Editing a minibinder against an Oceanospirillales ester cyclase

The binder covered a mostly helical surface of an ester cyclase from Oceanospirillales, where positively charged lysine and arginine side chains bordered a small hydrophobic patch. All structures and effects on binding described here were computed, and none was measured.

Target sequence: MSNENDNNKRLEKNKKLAEKFIELTWNQGKFNLAGSMVRRDFTYHLSLVNQTLSYDIAVQVIQTVREAMDDFEVMVEESIAEGNRVVTQSSFYGTLIKPIFGFSPSDKVVTFTTVSFWQFKKGQLQSLNTLLDIAELMNQVRREEKNLELDIAELVGV

Starting binder, 83 residues: SQDALFEFVADLVRKYVDEDDDPAGELTEAEIQLAFLLVMYFATELGLDPDDEDDVAILKGMTRATVEDFKEQKRREAERRRQ

The two are predicted to dock like this:
């Protein structure tokens, strides 16, 4: 009985941590605060760039996306939790004002959906894997198709 | 309990505020209270328990990050006024 109640509290806490991480990083750019939720061995896999990133590099990618978008917002639509894992479905909104990932700016609001898989260890975020509906994005924004898998160095200007 | 969380966070905020002596980043009592309230809001929203070792790690990191963000904002404002 007490173990079941404690497990439910941990599941709800993990969902709240995932939602807060998205809010602090994608919506607010408060990466120092968001870093308090991640383990030192944290990894982030973004399907769009097909690479596994450290937290520091993931921050640079996230900030580059935020700077390329106007009126940018991310909403968590749904989350589920089991064990030390969370799955979130999120909607991204914004207007692309700078070229990024081979996509060209437009005056139109772009919307796309992600699914993210979160792994927690000892109450902190150990890994994150984000899948992007690339077809949904490609229907809204022009891009060079041969460069869909961009080099991280090119993205962050290294 | 909420009273235990209150005391734990208050102690952490004071500790991290006092950790360095950079006058450009010195916080007023009002700013310290705002930092405390922000940490309490997040900690309560997340259900963090000061008796849980894993939650303590988050509380410490969150409090340090919040205090340092306030100090950094203070340093930036001081720098702008000199220009």
């Amino acid at each position: 009985m007490s173990n079941e109640n404690d497990n439910n509290k941990r599941l709800e806490k993990n969902k709240k941590l995932a939602e807060k991480f998205i809010e602090l990083t994608w919506n607010q750019g408060k990466f120092n605060l968001a870093g308090s939720m991640v383990r030192r061995d944290f990894t982030y896999h973004l399907s769009l760039v097909n690479q596994t990133l450290s937290y520091d590099i993931a921050v640079q990618v996230i900030q580059t996306v935020r700077e390329a978008m106007d009126d940018f917002e991310v909403m968590v639509e749904e989350s589920i939790a089991e064990g030390n894992r969370v799955v979130t479905q999120s909607s991204f909104y914004g207007t692309l004002i700078k070229p990024i990932f081979g996509f060209s700016p437009s005056d139109k609001v772009v919307t796309f959906t992600t699914v993210s898989f979160w792994q927690f260890k000892k109450g902190q975020l150990q890994s994150l894997n984000t899948l992007l509906d690339i077809a949904e994005l490609m229907n809204q924004v022009r891009r060079e198709e041969k460069n869909l898998e961009l080099d991280i160095a090119e993205l962050v200007g290294v | 309990s909420q009273d235990a969380l209150f005391e734990f966070v208050a102690d952490l905020v004071r500790k991290y505020v006092d950790e360095d002596d950079d006058p450009a980043g010195e916080l007023t009592e009002a700013e310290i209270q705002l930092a405390f309230l922000l940490v309490m809001y997040f900690a309560t929203e997340l259900g963090l328990d000061p008796d849980d070792e894993d939650d303590v790690a988050i509380l410490k990191g969150m409090t340090r990050a919040t205090v340092e963000d306030f100090k950094e904002q203070k340093r930036r404002e001081a720098e702008r006024r000199r220009q």

From the binder's second helix, Phe42 and Leu46 lay against target Lys16, Leu17, Lys20 and Leu33, while Glu45 formed a salt bridge with target Lys20. Binder Asp52 and Asp55 paired with target Arg10, and Asp55 also with target Lys13. Along the binder's third helix, Ile58, Met62, Ala65 and Asp69 ran from target Leu17 to Leu33 and Asn32. Each variant was made from the best design so far, the incumbent, and compared with it.

The first variant changed Gln2 to Arg and Val56 to Ala, and was predicted to come out behind the incumbent. These binder positions, in the first and third helices, had no lasting contact with the target before or after. Binder Asp69 gained packing against target Asn32, so the contacts did not explain the decline.

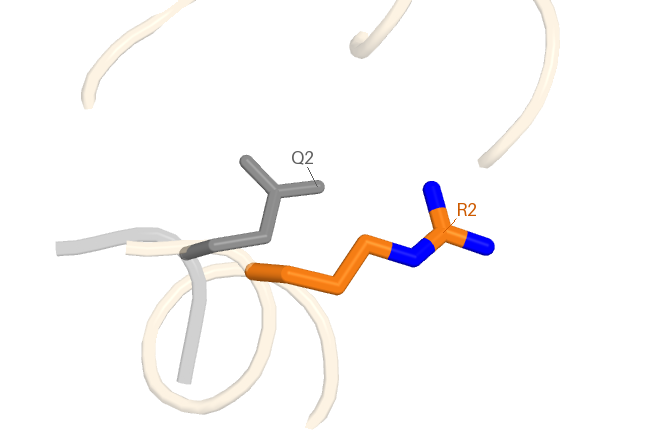
Gln2 to Arg, with the old side chain gray and the new one orange; target residues, blue in the close-ups, are too distant to appear here. In every panel, a dashed line is a polar contact in that particular model; the description keeps to bonds found in a majority of the models.

The Ala57 to Glu variant was modelled to bind about as well as the incumbent, which stayed. Neither side chain engaged the target from this third-helix position. Binder Asp55 lost its salt bridge to target Arg10, suggesting that this particular pairing could be spared.

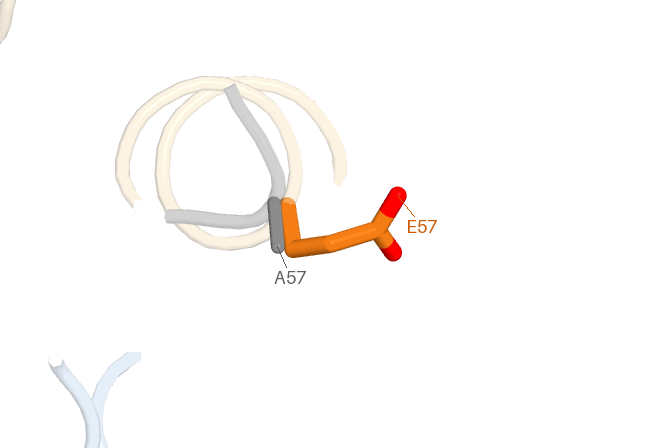
Ala57 to Glu, with no target residue near enough to be drawn.

Carrying Leu46 to Phe and Leu48 to Gln, the binder formed a far weaker predicted interaction than the incumbent. Leu46 had nestled against target Lys16, Leu17 and Lys20, while loop residue Leu48 only grazed target Lys13. The variant could not be placed reliably on the target. A rigid ring may have been too bulky at 46, though the loop edit could also have contributed.

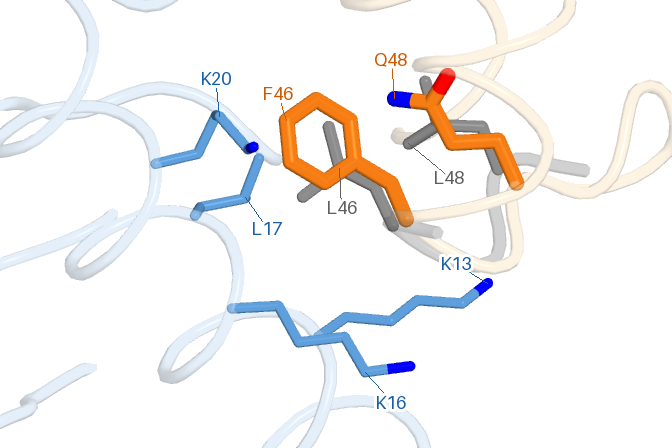
Leu46 to Phe and Leu48 to Gln, with target Lys13, Lys16, Leu17 and Lys20.

With Phe42 to Lys and Leu46 to His in place, the binder was predicted to underperform the incumbent badly. Both original side chains had lain against target Lys20 and a neighbouring leucine, and no dependable binding arrangement emerged without them. The pair plausibly removed hydrophobic cover while bringing positive charge to an already positive surface.

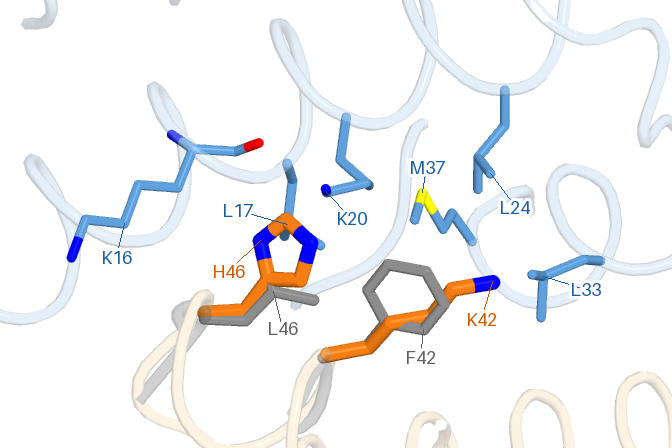
Phe42 to Lys and Leu46 to His, overlaid on the earlier design's pose, near target Lys16, Leu17, Lys20 and Leu33.

Arg14 to Gln together with Ile58 to Leu greatly enhanced predicted affinity, and this variant became the incumbent. Binder position 14, in the first helix, made no steady contact in either form. At 58, isoleucine had touched target Leu17, whereas leucine reached target Met37. Leucine branches farther from the backbone and generally suits helices better, so both fit and helix stability may have improved, although the edits were not tested apart.

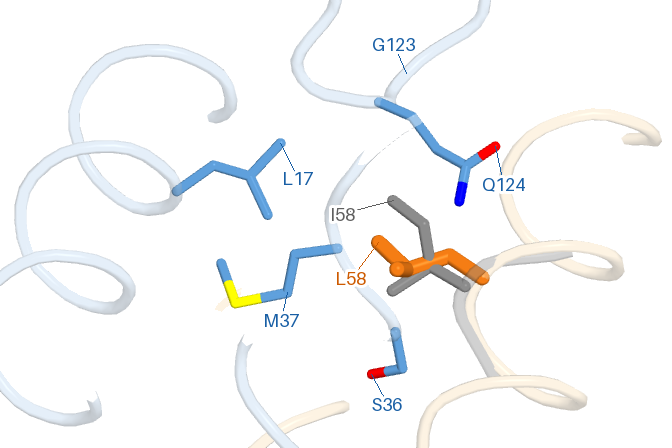
Ile58 to Leu, with target Leu17, Ser36 and Met37.

The computed effect of Leu58 to Thr on binding was strongly negative. Leucine's packing against target Met37 gave way to glancing contact with target Gly123 and Gln124. Threonine is shorter, polar and branched next to the backbone, and probably could not fill the hydrophobic space.

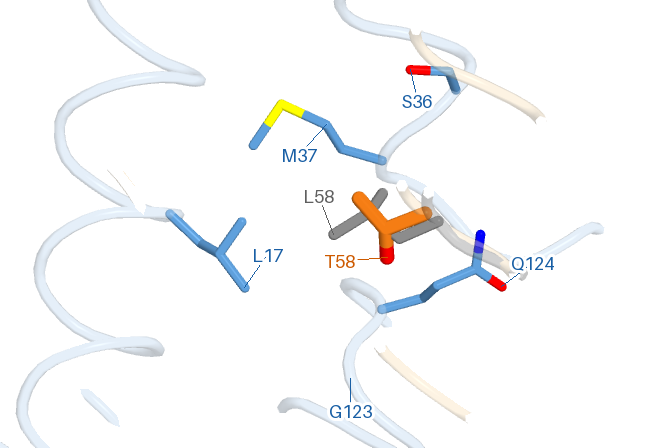
Leu58 to Thr, with target Leu17, Met37, Gly123 and Gln124.

A variant with Tyr41 to Phe and Asp55 to Pro was expected to fall far behind the incumbent. Tyr41, in the second helix, had only brushed target Lys20, but Asp55 had held a salt bridge with target Lys13. The variant's position on the target was uncertain. Proline removes the charge and can distort a helix, making it the likelier, though unproven, cause.

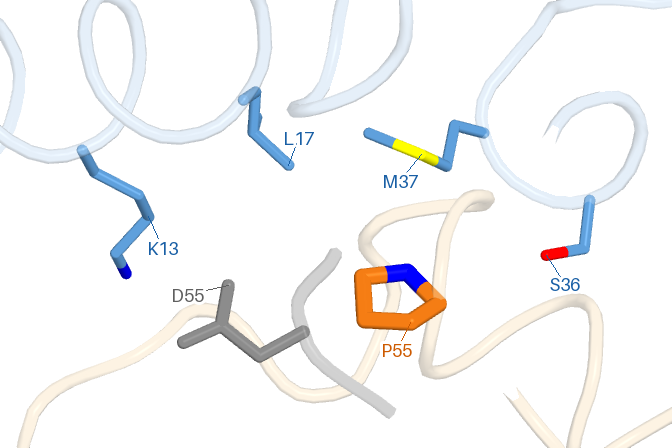
Asp55 to Pro, overlaid on the earlier design's pose, with target Lys13, Leu17, Ser36 and Met37.

Set against the incumbent, the Phe42 to Tyr variant was predicted to bind tighter, and it was carried forward. The ring kept its contacts with target Lys20 and Leu33, added target Leu24, and gained a hydrogen bond to target Lys30. Elsewhere, binder Leu58 reached target Leu17 and binder Glu68 hydrogen-bonded to target Asn32. The hydroxyl seemed to add a polar anchor without sacrificing packing.

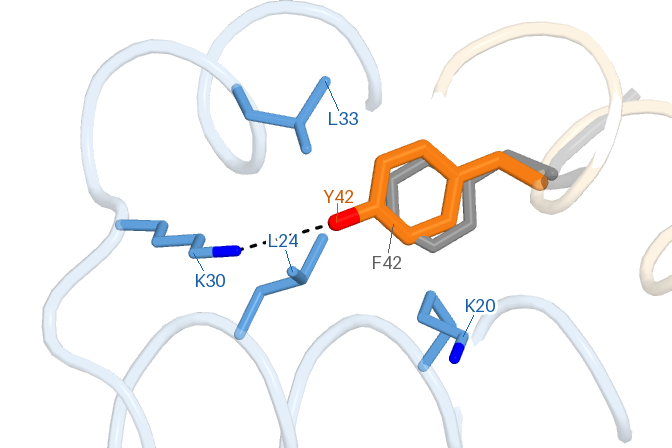
Phe42 to Tyr, with target Lys20, Leu24, Lys30 and Leu33.

Carrying Leu46 to Tyr and Gly47 to Ile, the binder had a far weaker modelled interaction than the incumbent. Leu46 had rested on target Lys16 and Leu17, with Gly47 just skimming target Lys13, and the variant found no convincing placement. The ring may have crowded the site, or isoleucine may have resisted a loop conformation that glycine allowed.

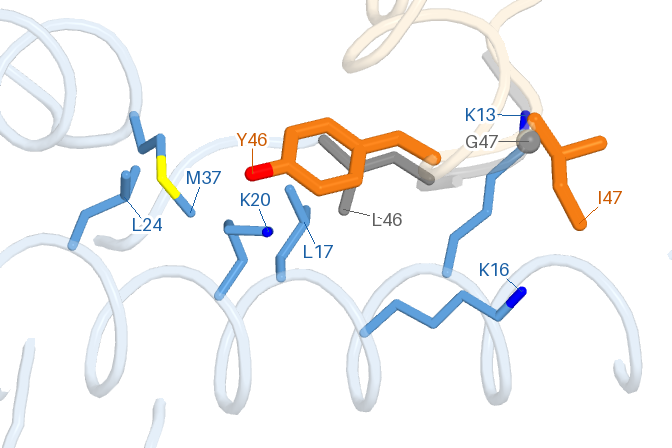
Leu46 to Tyr and Gly47 to Ile, with target Lys13, Lys16, Leu17 and Lys20.

With Glu45 to Leu and Met62 to Phe, the binder was predicted to underperform the incumbent. Position 45 kept a backbone hydrogen bond to target Lys16 but lost its salt bridge to target Lys20. Met62 had spanned target Leu33 and Met37, whereas phenylalanine met only Leu33. Binder Tyr42 also left that leucine, and binder Asp52 and Asp55 lost their bridges to target Arg10, suggesting a shift across the interface.

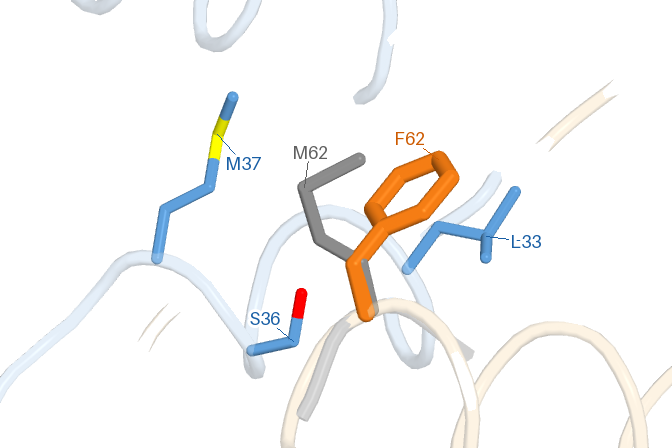
Met62 to Phe, with target Leu33, Ser36 and Met37.

Leu58 to Tyr sharply diminished predicted affinity. Leucine had fitted against target Leu17 and Met37, and with tyrosine no trustworthy complex emerged. Taken with the threonine result, this suggested a site selective for size and shape, suited to neither a small polar group nor a large ring.

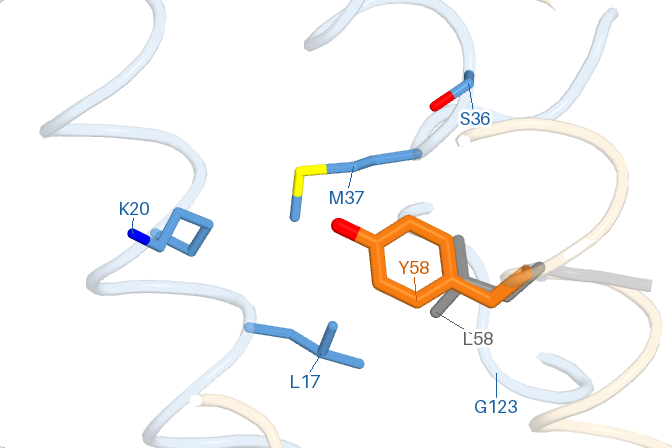
Leu58 to Tyr, with target Leu17, Lys20, Ser36 and Met37.

The joint effect of Thr44 to Ser and Asp69 to Gln on predicted binding was strongly negative. Position 44, in the second helix, had no stable target contact either way, and Gln69 preserved the hydrogen bond to target Asn32. However, that asparagine lost its packing with binder Ala65 and its hydrogen bond with binder Glu68. The longer glutamine may have kept its own contact at its neighbours' expense.

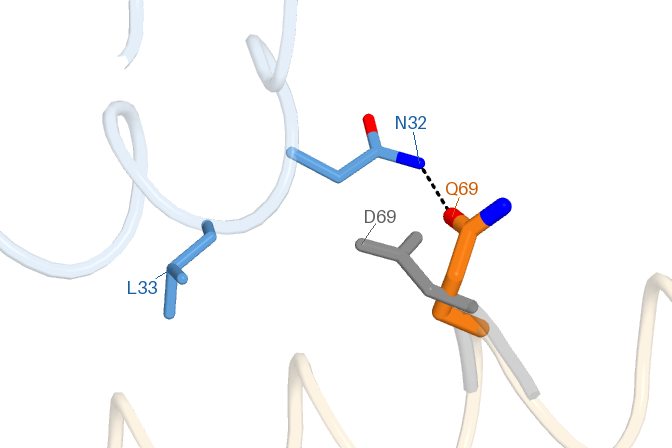
Asp69 to Gln, with target Asn32 and Leu33.

Combining Glu45 to Arg with Leu46 to Met was predicted to leave the binder far behind the incumbent. Arginine put a positive charge beside target Lys20, where glutamate had formed a salt bridge. Methionine kept leucine's contact with target Leu17 but not Lys16, and binder Glu68 lost its bond to target Asn32. Repulsion and poorer packing could both have contributed.

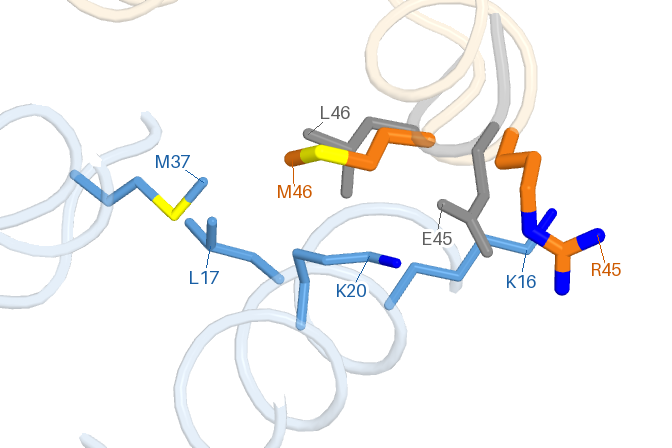
Glu45 to Arg and Leu46 to Met, with target Lys16, Leu17, Lys20 and Met37.

The variant with Asp54 to Gln and Thr66 to Tyr was modelled to bind far more weakly than the incumbent. Both third-helix positions actually gained contacts. Asp54 had touched target Lys122, while glutamine also reached target Arg10 and Gly123, hydrogen-bonding to the latter's backbone. Tyr66 settled against target Leu33, which threonine had scarcely met. Yet binder Tyr42 lost that same leucine and binder Glu68 lost its bond to target Asn32, so the new contacts may have displaced more useful ones.

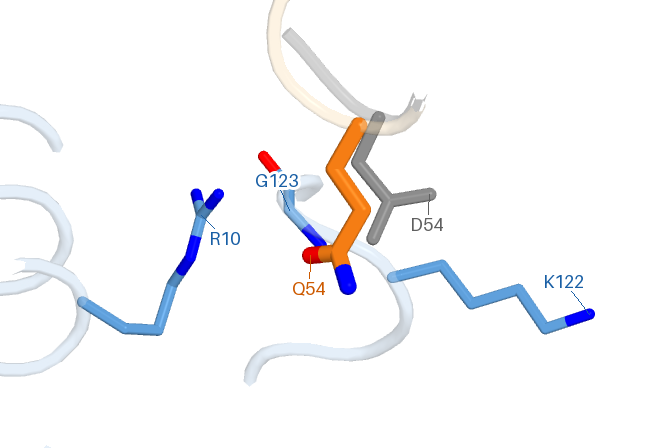
Asp54 to Gln, with target Arg10, Lys122 and Gly123.

Carrying Tyr42 to Asp and Gln73 to Glu, the binder formed a stronger predicted interaction and became the new incumbent. Aspartate gave up the ring's contacts with target Leu24, Lys30 and Leu33, but stayed against target Lys20 and added a salt bridge to it. Binder position 73, in the third helix, had no persistent contact in either form. Both edits added negative charge, which plausibly suited this positive surface, though neither was isolated.

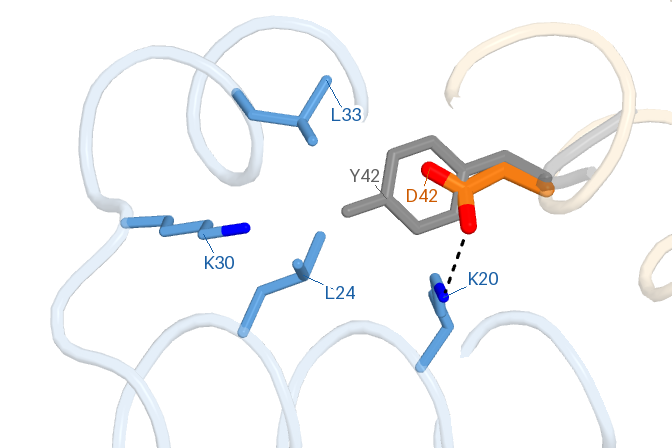
Tyr42 to Asp, with target Lys20, Leu24, Lys30 and Leu33.

With Leu46 to Met and Met62 to Arg in place, the binder was computed to fall far short of the incumbent. Leu46 had covered target Lys16 and Leu17, and Met62 target Leu33 and Met37, but the variant had no well-defined bound position. Arginine would be costly to bury on that hydrophobic patch, and methionine at 46 may have added to the loss.

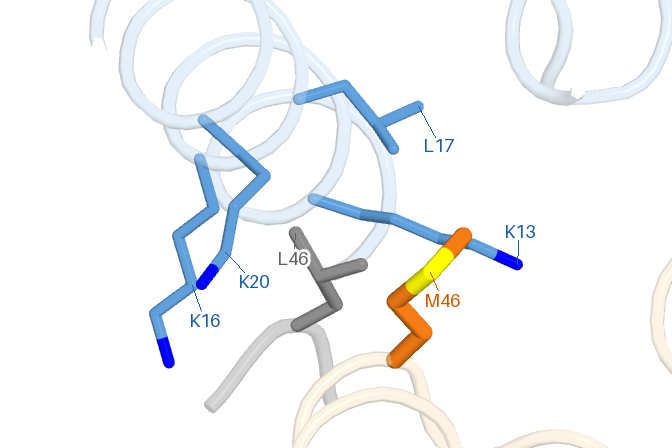
Leu46 to Met, with target Lys13, Lys16, Leu17 and Lys20.

Glu45 to Phe left predicted affinity roughly intact, and the incumbent was retained. The salt bridge to target Lys20 was replaced by packing against target Lys16, Glu19 and Lys20, plus a backbone hydrogen bond to Lys16. Lysines have long hydrocarbon stems, and a ring lying along them apparently compensated for the lost charge pair.

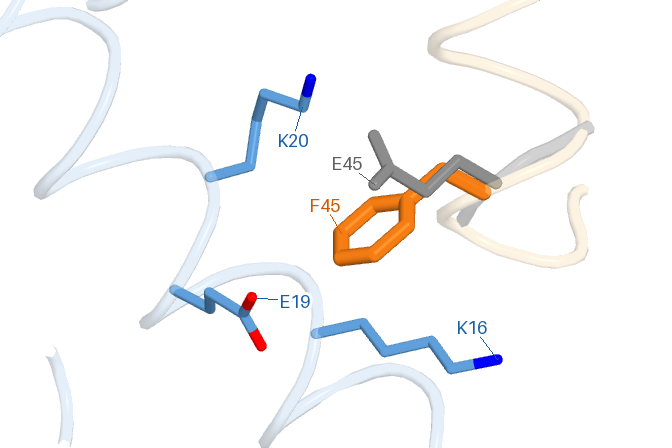
Glu45 to Phe, with target Lys16, Glu19 and Lys20.

The modelled effect of Ala65 to Leu with Glu68 to Asn was strongly negative. Ala65 had sat close against target Asn32 and Leu33, making a backbone hydrogen bond to Asn32, which binder Glu68 also bonded. The variant could not be positioned with any certainty. Leucine may have prevented that close approach, and the shorter side chain at 68 may have lacked the reach.

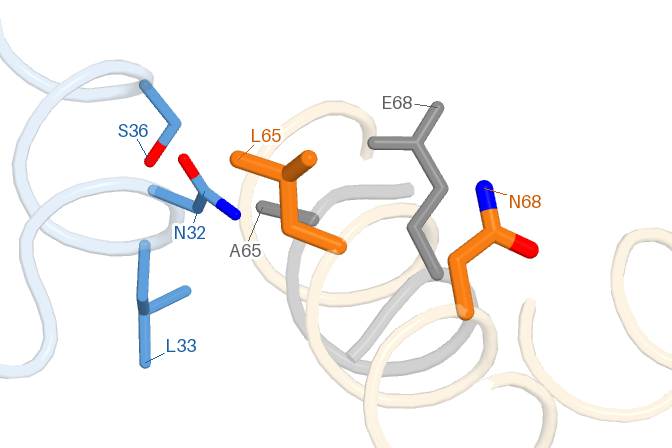
Ala65 to Leu and Glu68 to Asn, with target Asn32, Leu33 and Ser36.

The best design overall carried Arg14 to Gln, Ile58 to Leu, Gln73 to Glu and, by way of tyrosine, Phe42 to Asp. It was predicted to bind far better than the starting design, with a confidently modelled interface.

Final binder: SQDALFEFVADLVQKYVDEDDDPAGELTEAEIQLAFLLVMYDATELGLDPDDEDDVALLKGMTRATVEDFKEEKRREAERRRQ

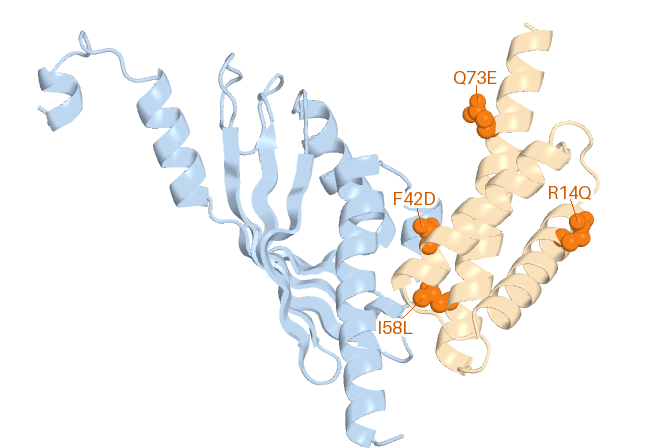
The whole final complex, with the target pale blue, the binder pale orange and the side chains that differ from the start as orange spheres.

The predictions favored a binder with an aliphatic centre and an acidic rim. In the centre, binder Leu46, Leu58 and Met62 covered target Leu17, Leu33 and Met37. The evidence was clearest at 58, where leucine far outperformed threonine and tyrosine. Every variant altering 46 or 62 also lost ground, although each carried a second edit.

At the rim, binder Asp42 and Glu45 paired with target Lys20, and binder Asp52 and Asp55 served target Arg10 and Lys13. There was some latitude here: tyrosine improved on phenylalanine at 42, and phenylalanine matched glutamate at 45. Around target Asn32, the favored arrangement was the binder's small Ala65 with hydrogen-bonding Glu68 and Asp69.

With the caution that most came from paired edits, the predictions argued against positive charge at binder positions 42, 45 and 62, rings at 46, 58 and 62, proline at 55, and extra bulk at 65 or 66.